Designing an antibody against a bacterial host attachment protein

How can an antibody grip a surface where greasy side chains lie beside charges of both signs? This site on a host attachment protein from Pseudomonadota spans strands, helices and loops. Covering its nonpolar parts can pay, but polar groups stripped of water need new partners.

Target: MYHGKPIWVLAANAGFAKLWTAASPSADLEEFKVFENPEARLHERDLTSDLPGRAFDSAGEGRHAMEQQVSPKKEIAIRFAQEIARYLIKNRDAMEKLYVAAGPEFLGLLRQSLNGNWDDDRLVEFSKDYTGLDGRALRSRLPDYL

Starting antibody Fv: VH: EVQLQESGPSLVKPSQTLSLTCSVTGDSSSIGFLSWIRKFPGNKLEYMGYIISGGYAVYHPSLKSRISITRDTSKNQYYLQLNSVTTEDTATYYCASGLGDVWGAGTTVTVSS VL: DIVLTQSPATLSVTPGDSVSLSCRASQSVFRQLHWYQQKSHESPRLLIKYASTSLSGIPSRFSGSGSGTDFTLSINSVETEDFGMYFCQQDWSNPITFGGGTKLEIK

In silico complex, binder last:
């Protein structure tokens, strides 16, 4: 019988994330926690960002240009990645190993948010958005032995 | 669809152990982890603890010395054991899914001599 | 422990009134804040998850807002079926905690 800590699996994108646990390296996944980002839903309808572009036209100042480097969509995604990362760091001692699956852009934000706080070899990354999968489908995308 | 139902004694004497069972019927794969929550007289809720896959349990610190949450996967049952009860443990006890969207009906336990 | 302070403790209203219930956390819980309704002789019912996401089947008159430490549950045009207890709950940090509740009652 396996006596180690659970294996944790995160599937995430900028609007939604789900954490799963496996009781052992060969076990199926069970849902554990959900993260939702309602602001990403508003941002997906954010053709209104075309309208704020007129403010940049009218301003034209250097201060305004510097603030343009981080879009509202990216700021919302960064804050969500930080939330998820802080939760993972806080719970690091409860995990045997962590698998993270996210599309390339959001995975990059997660890496940045974990940087300096997650430097052991118990982290495995997949550059795929698996948030739409159920536990059985997600499990099939992972190694047979976790 | 999944249903949760608590069962156990309605009356327990001080210093005894309170033992409750949460039975899961229907699609047990959808509940995630299993939680025990109690509601005191006066409408105050306390989250007692939860159990996740592999039998790993997390408890409220104030209960840690006398609480045990366990599961029997072959029976789809979860158990709460609370040792050395006092009248302050009088409450309605619920089990709930980890996402909080499914709750049992609750069972009222009175601790009285 | 993260303390959730709900106010007011009791809110007396006439059906048709619109109301707001407050939940304030002792430290940031981000959006890991959820709202429950409990009517007399019933189990708690999850209304709003993640501060503002309504569960399927919840009447549209219920809405949630806030993040960090300050959260609000709004009920637009209270109906007679809405009277009962309302609790906020956080699952950002162990131990998971509930607020003290707000009783919504008929005036």
């Amino acid at each position: 019988m396996y006596h180690g800590k659970p294996i944790w699996v995160l599937a995430a994108n900028a609007g939604f994330a789900k954490l799963w646990t496996a009781a052992s390296p060969s076990a199926d996944l069970e849902e554990f926690k959900v993260f939702e980002n309602p602001e990403a839903r508003l941002h997906e309808r954010d053709l209104t960002s075309d309208l704020p572009g007129r403010a940049f036209d009218s301003a034209g100042e250097g201060r305004h240009a510097m603030e343009q480097q981080v879009s509202p969509k990216k700021e919302i995604a960064i804050r969500f990645a930080q939330e998820i990362a802080r939760y993972l760091i806080k719970n690091r001692d409860a995990m045997e190993k962590l698998y993270v699956a996210a599309g390339p852009e959001f995975l990059g934000l997660l890496r940045q948010s974990l940087n300096g706080n997650w430097d052991d070899d118990r982290l495995v990354e997949f550059s795929k958005d698996y948030t739409g999968l159920d536990g059985r489908a997600l499990r099939s995308r992972l190694p047979d032995y976790l | 669809e999944v249903q949760l139902q608590e069962s156990g004694p309605s009356l327990v004497k001080p210093s005894q152990t309170l033992s409750l069972t949460c039975s899961v019927t229907g699609d047990s794969s959808s509940i995630g982890f299993l939680s025990w929550i109690r509601k005191f007289p006066g409408n105050k809720l306390e989250y007692m603890g939860y159990i996740i896959s592999g039998g790993y349990a997390v408890y409220h610190p104030s209960l840690k010395s006398r609480i045990s949450i366990t599961r029997d996967t072959s029976k789809n049952q979860y158990y709460l054991q609370l040792n050395s009860v006092t009248t302050e443990d009088t409450a309605t006890y619920y089990c709930a899914s980890g996402l909080g969207d499914v709750w049992g009906a609750g069972t009222t336990v009175t601790v009285s001599s | 422990d993260i303390v959730l302070t709900q106010s007011p403790a009791t809110l007396s209203v006439t059906p048709g009134d619109s109301v707001s219930l407050s939940c304030r956390a002792s430290q940031s819980v981000f959006r890991q804040l959820h709202w429950y309704q409990q009517k007399s002789h019933e189990s708690p019912r999850l209304l709003i998850k993640y501060a503002s996401t309504s569960l399927s089947g919840i009447p549209s008159r219920f809405s949630g807002s806030g993040s960090g430490t300050d959260f609000t549950l709004s009920i637009n045009s209270v109906e007679t079926e809405d009277f009962g207890m309302y609790f906020c709950q956080q699952d950002w940090s162990n131990p998971i905690t509930f607020g003290g509740g707000t009783k919504l009652e008929i005036k």

Numbering is sequential along each chain, and antibody residues are marked VH or VL. All structures and binding effects here are computed, with none measured. The starting design is the current lead at the outset.

1. Q: What does VL D91E+S93Y do in CDR-L3? A: The variant is predicted to bind far worse and is dropped. VL D91 forms a salt bridge and a backbone hydrogen bond with target K33, while VL S93 grazes target K90. Afterwards no reliable pose emerges. A longer acid or a bulky ring may fit poorly, but their effects cannot be separated.

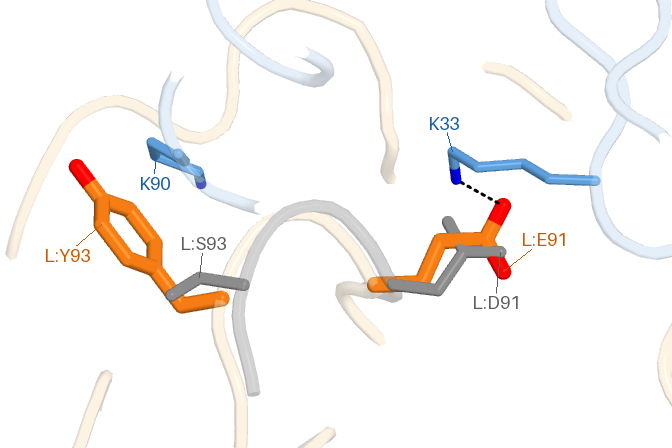
VL D91E+S93Y near target K33 and K90, with old side chains gray, new ones orange and target residues blue. Dashes in these pictures mark polar contacts in a single prediction; a bond that most other predictions lack is treated as absent in the text.

2. Q: What about VL S93D alone? A: Predicted binding is about the same, so the current lead stays. Like serine, aspartate only brushes target K90, and a nearby opposite charge yields no salt bridge. Elsewhere, VH S53 gains contact with target T21, to no evident benefit.

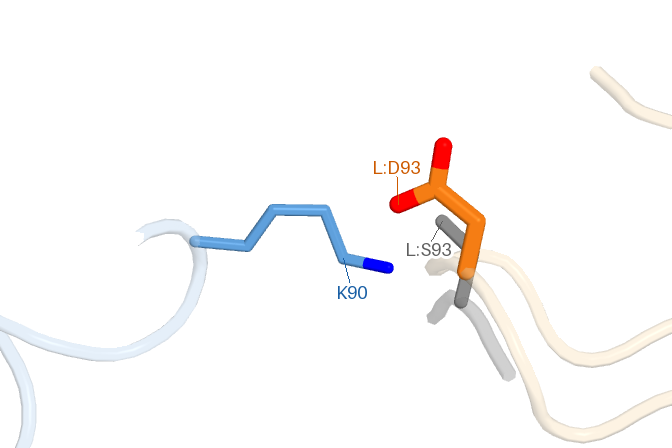
VL S93D near target K90.

3. Q: How does VH G54S+VL S93E fare? A: It is predicted to bind far worse and is set aside. VH G54 in CDR-H2 lightly touches target A23, as VL S93 does target K90; the variant cannot be placed with confidence. The loop may need glycine's flexibility, though the glutamate could equally be responsible.

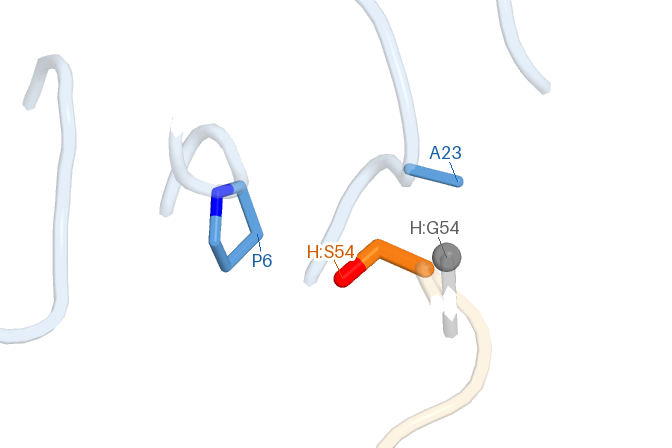
VH G54S near target P6 and A23.

4. Q: What follows from VH F33R in CDR-H1? A: Far worse binding is predicted, and phenylalanine stays. Its ring rests against target F32, whereas arginine only skims target E31 and F32. A flexible, charged side chain is probably a poor substitute on this aromatic patch.

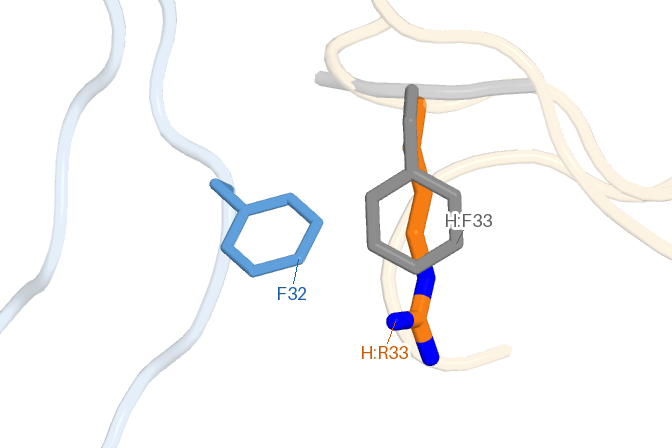
VH F33R beside target F32.

5. Q: And VH Y50L in CDR-H2? A: This variant is predicted to bind far worse and is discarded. Tyrosine also lies against target F32, and with leucine no dependable pose is found. Being hydrophobic seems insufficient here; the ring's reach and flat face may matter.

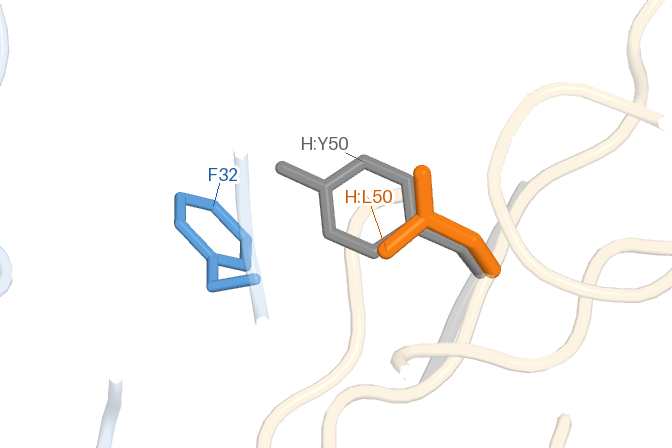
VH Y50L beside target F32, with the variant laid onto the earlier design's pose.

6. Q: What happens with VL W92L+S93D? A: The variant is predicted to bind better and becomes the current lead. Tryptophan spans target E83, R86, Y87 and K90, with a backbone hydrogen bond to the last. Leucine keeps just the R86 contact, while VL D93 now forms a salt bridge with that arginine, and VL Q32 settles against target E83. Since VL S93D alone changes little, the smaller neighbor may let the charges meet, although leucine is not tested alone.

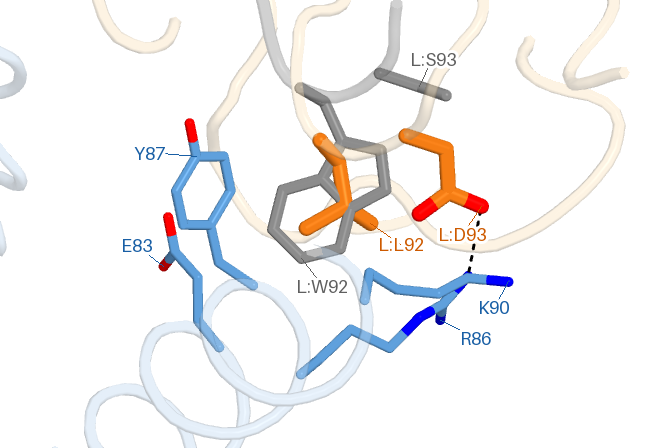
VL W92L+S93D among target E83, R86, Y87 and K90.

7. Q: What does VH S53W do in CDR-H2? A: It is predicted to bind far worse, so serine remains. In the current lead, serine hydrogen-bonds to target T21 and E30 and nestles against T21 and A23. Tryptophan leaves the pose uncertain, plausibly because it removes the hydroxyl and crowds a snug polar spot.

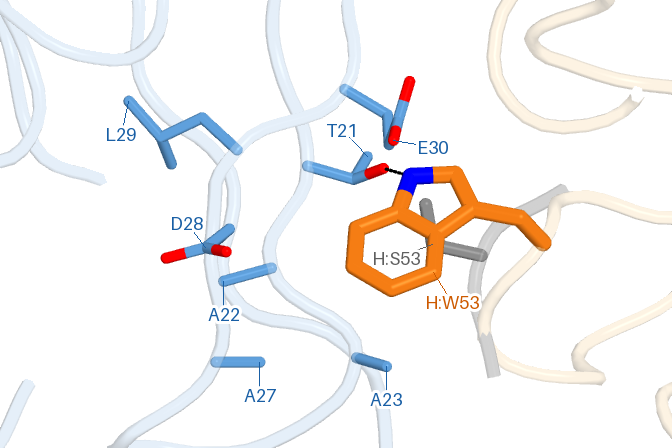
VH S53W by target T21, A23 and E30.

8. Q: How about VL Q32S in CDR-L1? A: Better binding is predicted, and the edit is kept. Glutamine hydrogen-bonds to target K33 and E83 and leans on F35 and E83. Serine concentrates on E83, bonding through both side chain and backbone. Meanwhile VL L92 reaches target E83, VL R31 pairs with target E39, and VH Y56 meets target K5. The shorter residue may let the whole antibody seat more closely.

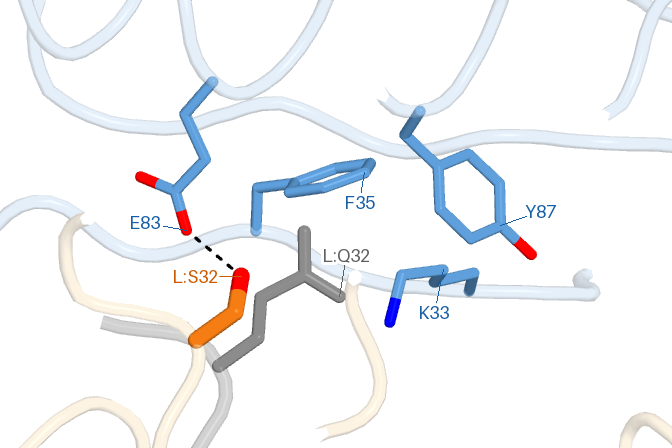
VL Q32S near target K33, F35, E83 and Y87.

9. Q: What comes of VH L99F+VL L92I? A: Predicted binding hardly changes, and neither edit is carried forward. In CDR-H3, phenylalanine turns a glancing touch on target F32 into fuller contact with F32 and K33. Isoleucine covers target E83, R86 and Y87 just as leucine does, and VL F30 adds target R86. Extra contact need not improve the prediction.

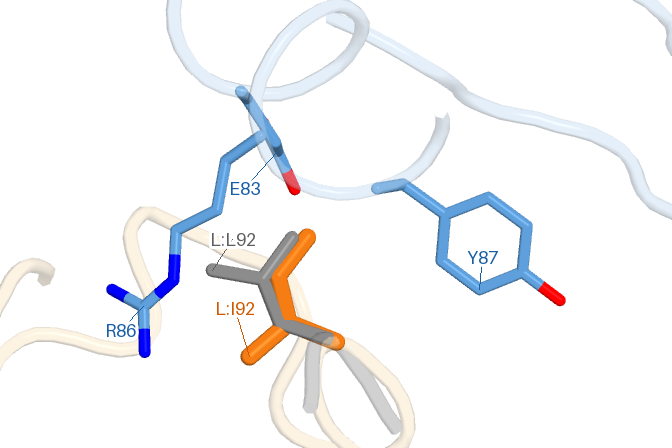
VL L92I against target E83, R86 and Y87.

10. Q: What is the effect of VL D93L? A: The variant is predicted to bind far worse, and aspartate stays. Leucine lies along target R86 and K90 but cannot keep the salt bridge to R86. VL R31 gains a backbone bond to target E83, yet VH Y50 and I52 lose target F32, and VH I52 also loses target W8. The charge pair may help position both chains.

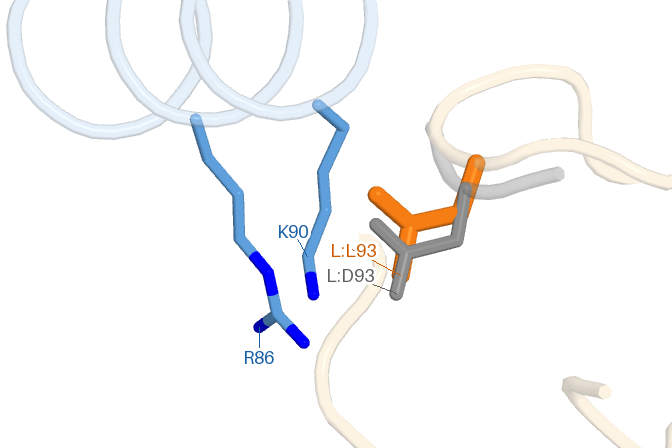
VL D93L beside target R86 and K90.

11. Q: Where does VH Y56N+VL L92Y lead? A: To far worse predicted binding, so both are dropped. VH Y56 in CDR-H2 covers target K5, P6 and A94 and hydrogen-bonds to the backbone of target D93; VL L92 sits against target E83, R86 and Y87. The variant has no trustworthy pose. Either lost reach in VH or added bulk in VL could explain it.

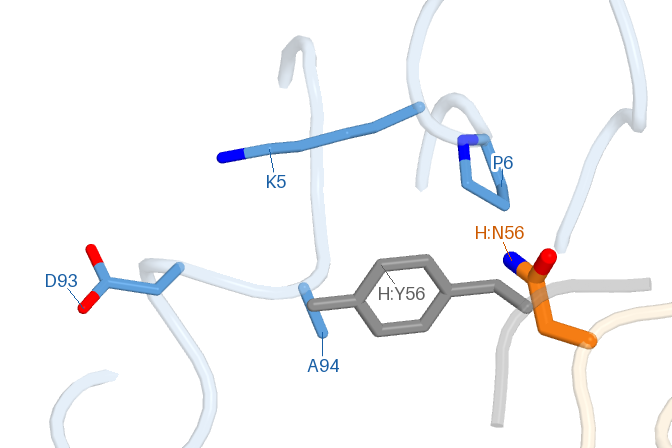
VH Y56N near target K5, P6, D93 and A94.

12. Q: What about VH I31K+VL R31S, in CDR-H1 and CDR-L1? A: This variant is predicted to bind better and takes over as the current lead. VH I31 has no steady contact, and lysine just grazes target E30. VL S31 keeps arginine's contact with target P38 but gives up target E39, salt bridge included. VL T53 gains a hydrogen bond to target R41. These contacts do not clearly explain the gain, and neither edit can claim it alone.

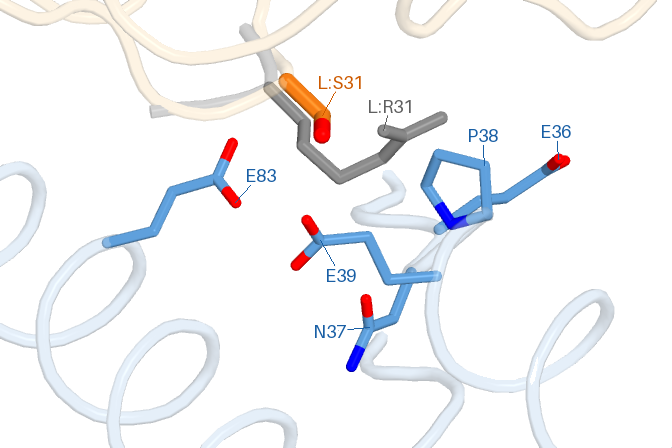
VL R31S near target E36, P38 and E39.

13. Q: How does VH I52K+VL Y50F turn out? A: It is predicted to bind far worse and is not kept. VH I52 in CDR-H2 covers target P6, W8 and F32. VL Y50 in CDR-L2 lies along target V34, F35 and E36, hydrogen-bonding to the V34 backbone. The variant adopts a different pose, with lysine brushing target E39 and phenylalanine against target V70, E75, I78 and R79. A charge on the greasy patch, the missing hydroxyl, or both may undo the original fit.

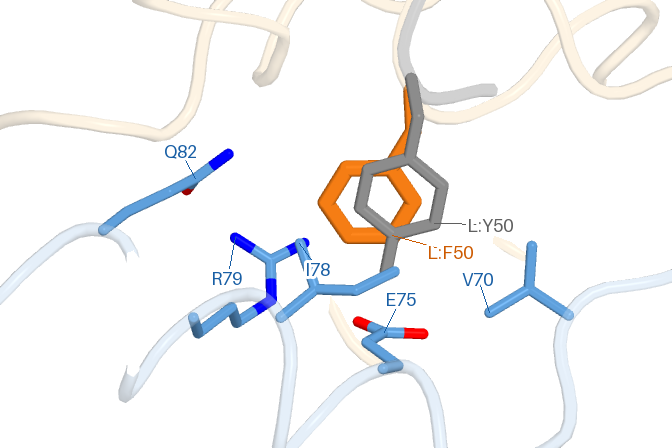
VL Y50F near target V70, E75, I78 and R79, with the old binder laid onto the new pose.

14. Q: What does VL S31R+D93S do? A: Far worse binding is predicted, and the current lead stands. Arginine regains its salt bridge to target E39, while VL S93 touches target K90 and loses the bridge to R86. Hydrogen bonds from VL S28 to target R86 and from VH Y56 to target D93 vanish, as does VL F30's contact with target R79. Variant 10 points toward the lost aspartate, though arginine may contribute.

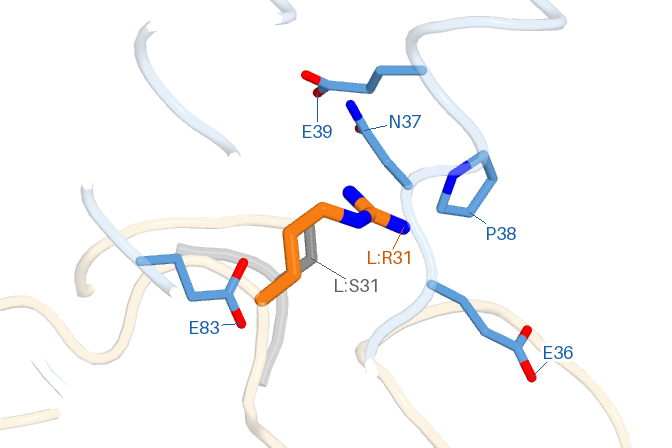
VL S31R near target E36, P38 and E39.

The best design overall is variant 12, carrying VH I31K and VL R31S+Q32S+W92L+S93D. It is predicted to bind far better than the start, with a confidently modelled interface.

Final design: VH: EVQLQESGPSLVKPSQTLSLTCSVTGDSSSKGFLSWIRKFPGNKLEYMGYIISGGYAVYHPSLKSRISITRDTSKNQYYLQLNSVTTEDTATYYCASGLGDVWGAGTTVTVSS VL: DIVLTQSPATLSVTPGDSVSLSCRASQSVFSSLHWYQQKSHESPRLLIKYASTSLSGIPSRFSGSGSGTDFTLSINSVETEDFGMYFCQQDLDNPITFGGGTKLEIK

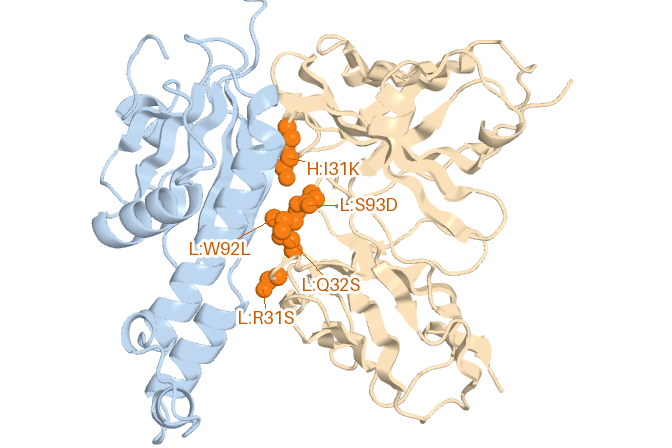
The final complex, with the target pale blue, the binder pale orange and side chains that differ from the start as orange spheres.

What, then, does this target want? The predictions favor aromatic rings at VH 33 and 50 against target F32, and a small hydroxyl at VH 53 for target T21 and E30. On the helix, they favor serine at VL 32 for target E83, and a medium aliphatic residue at VL 92 beside an aspartate at VL 93 that pairs with target R86.

They also support keeping VH I52, G54 and Y56 along the patch around target P6, VL Y50 on the strand at target V34, and VL D91 opposite target K33, though these are changed only in paired edits. The salt bridge to target E39 appears dispensable. The predictions argue against a positive charge on the target F32 patch, bulk at VH 53, and giving up the acid at VL 93 once it meets target R86.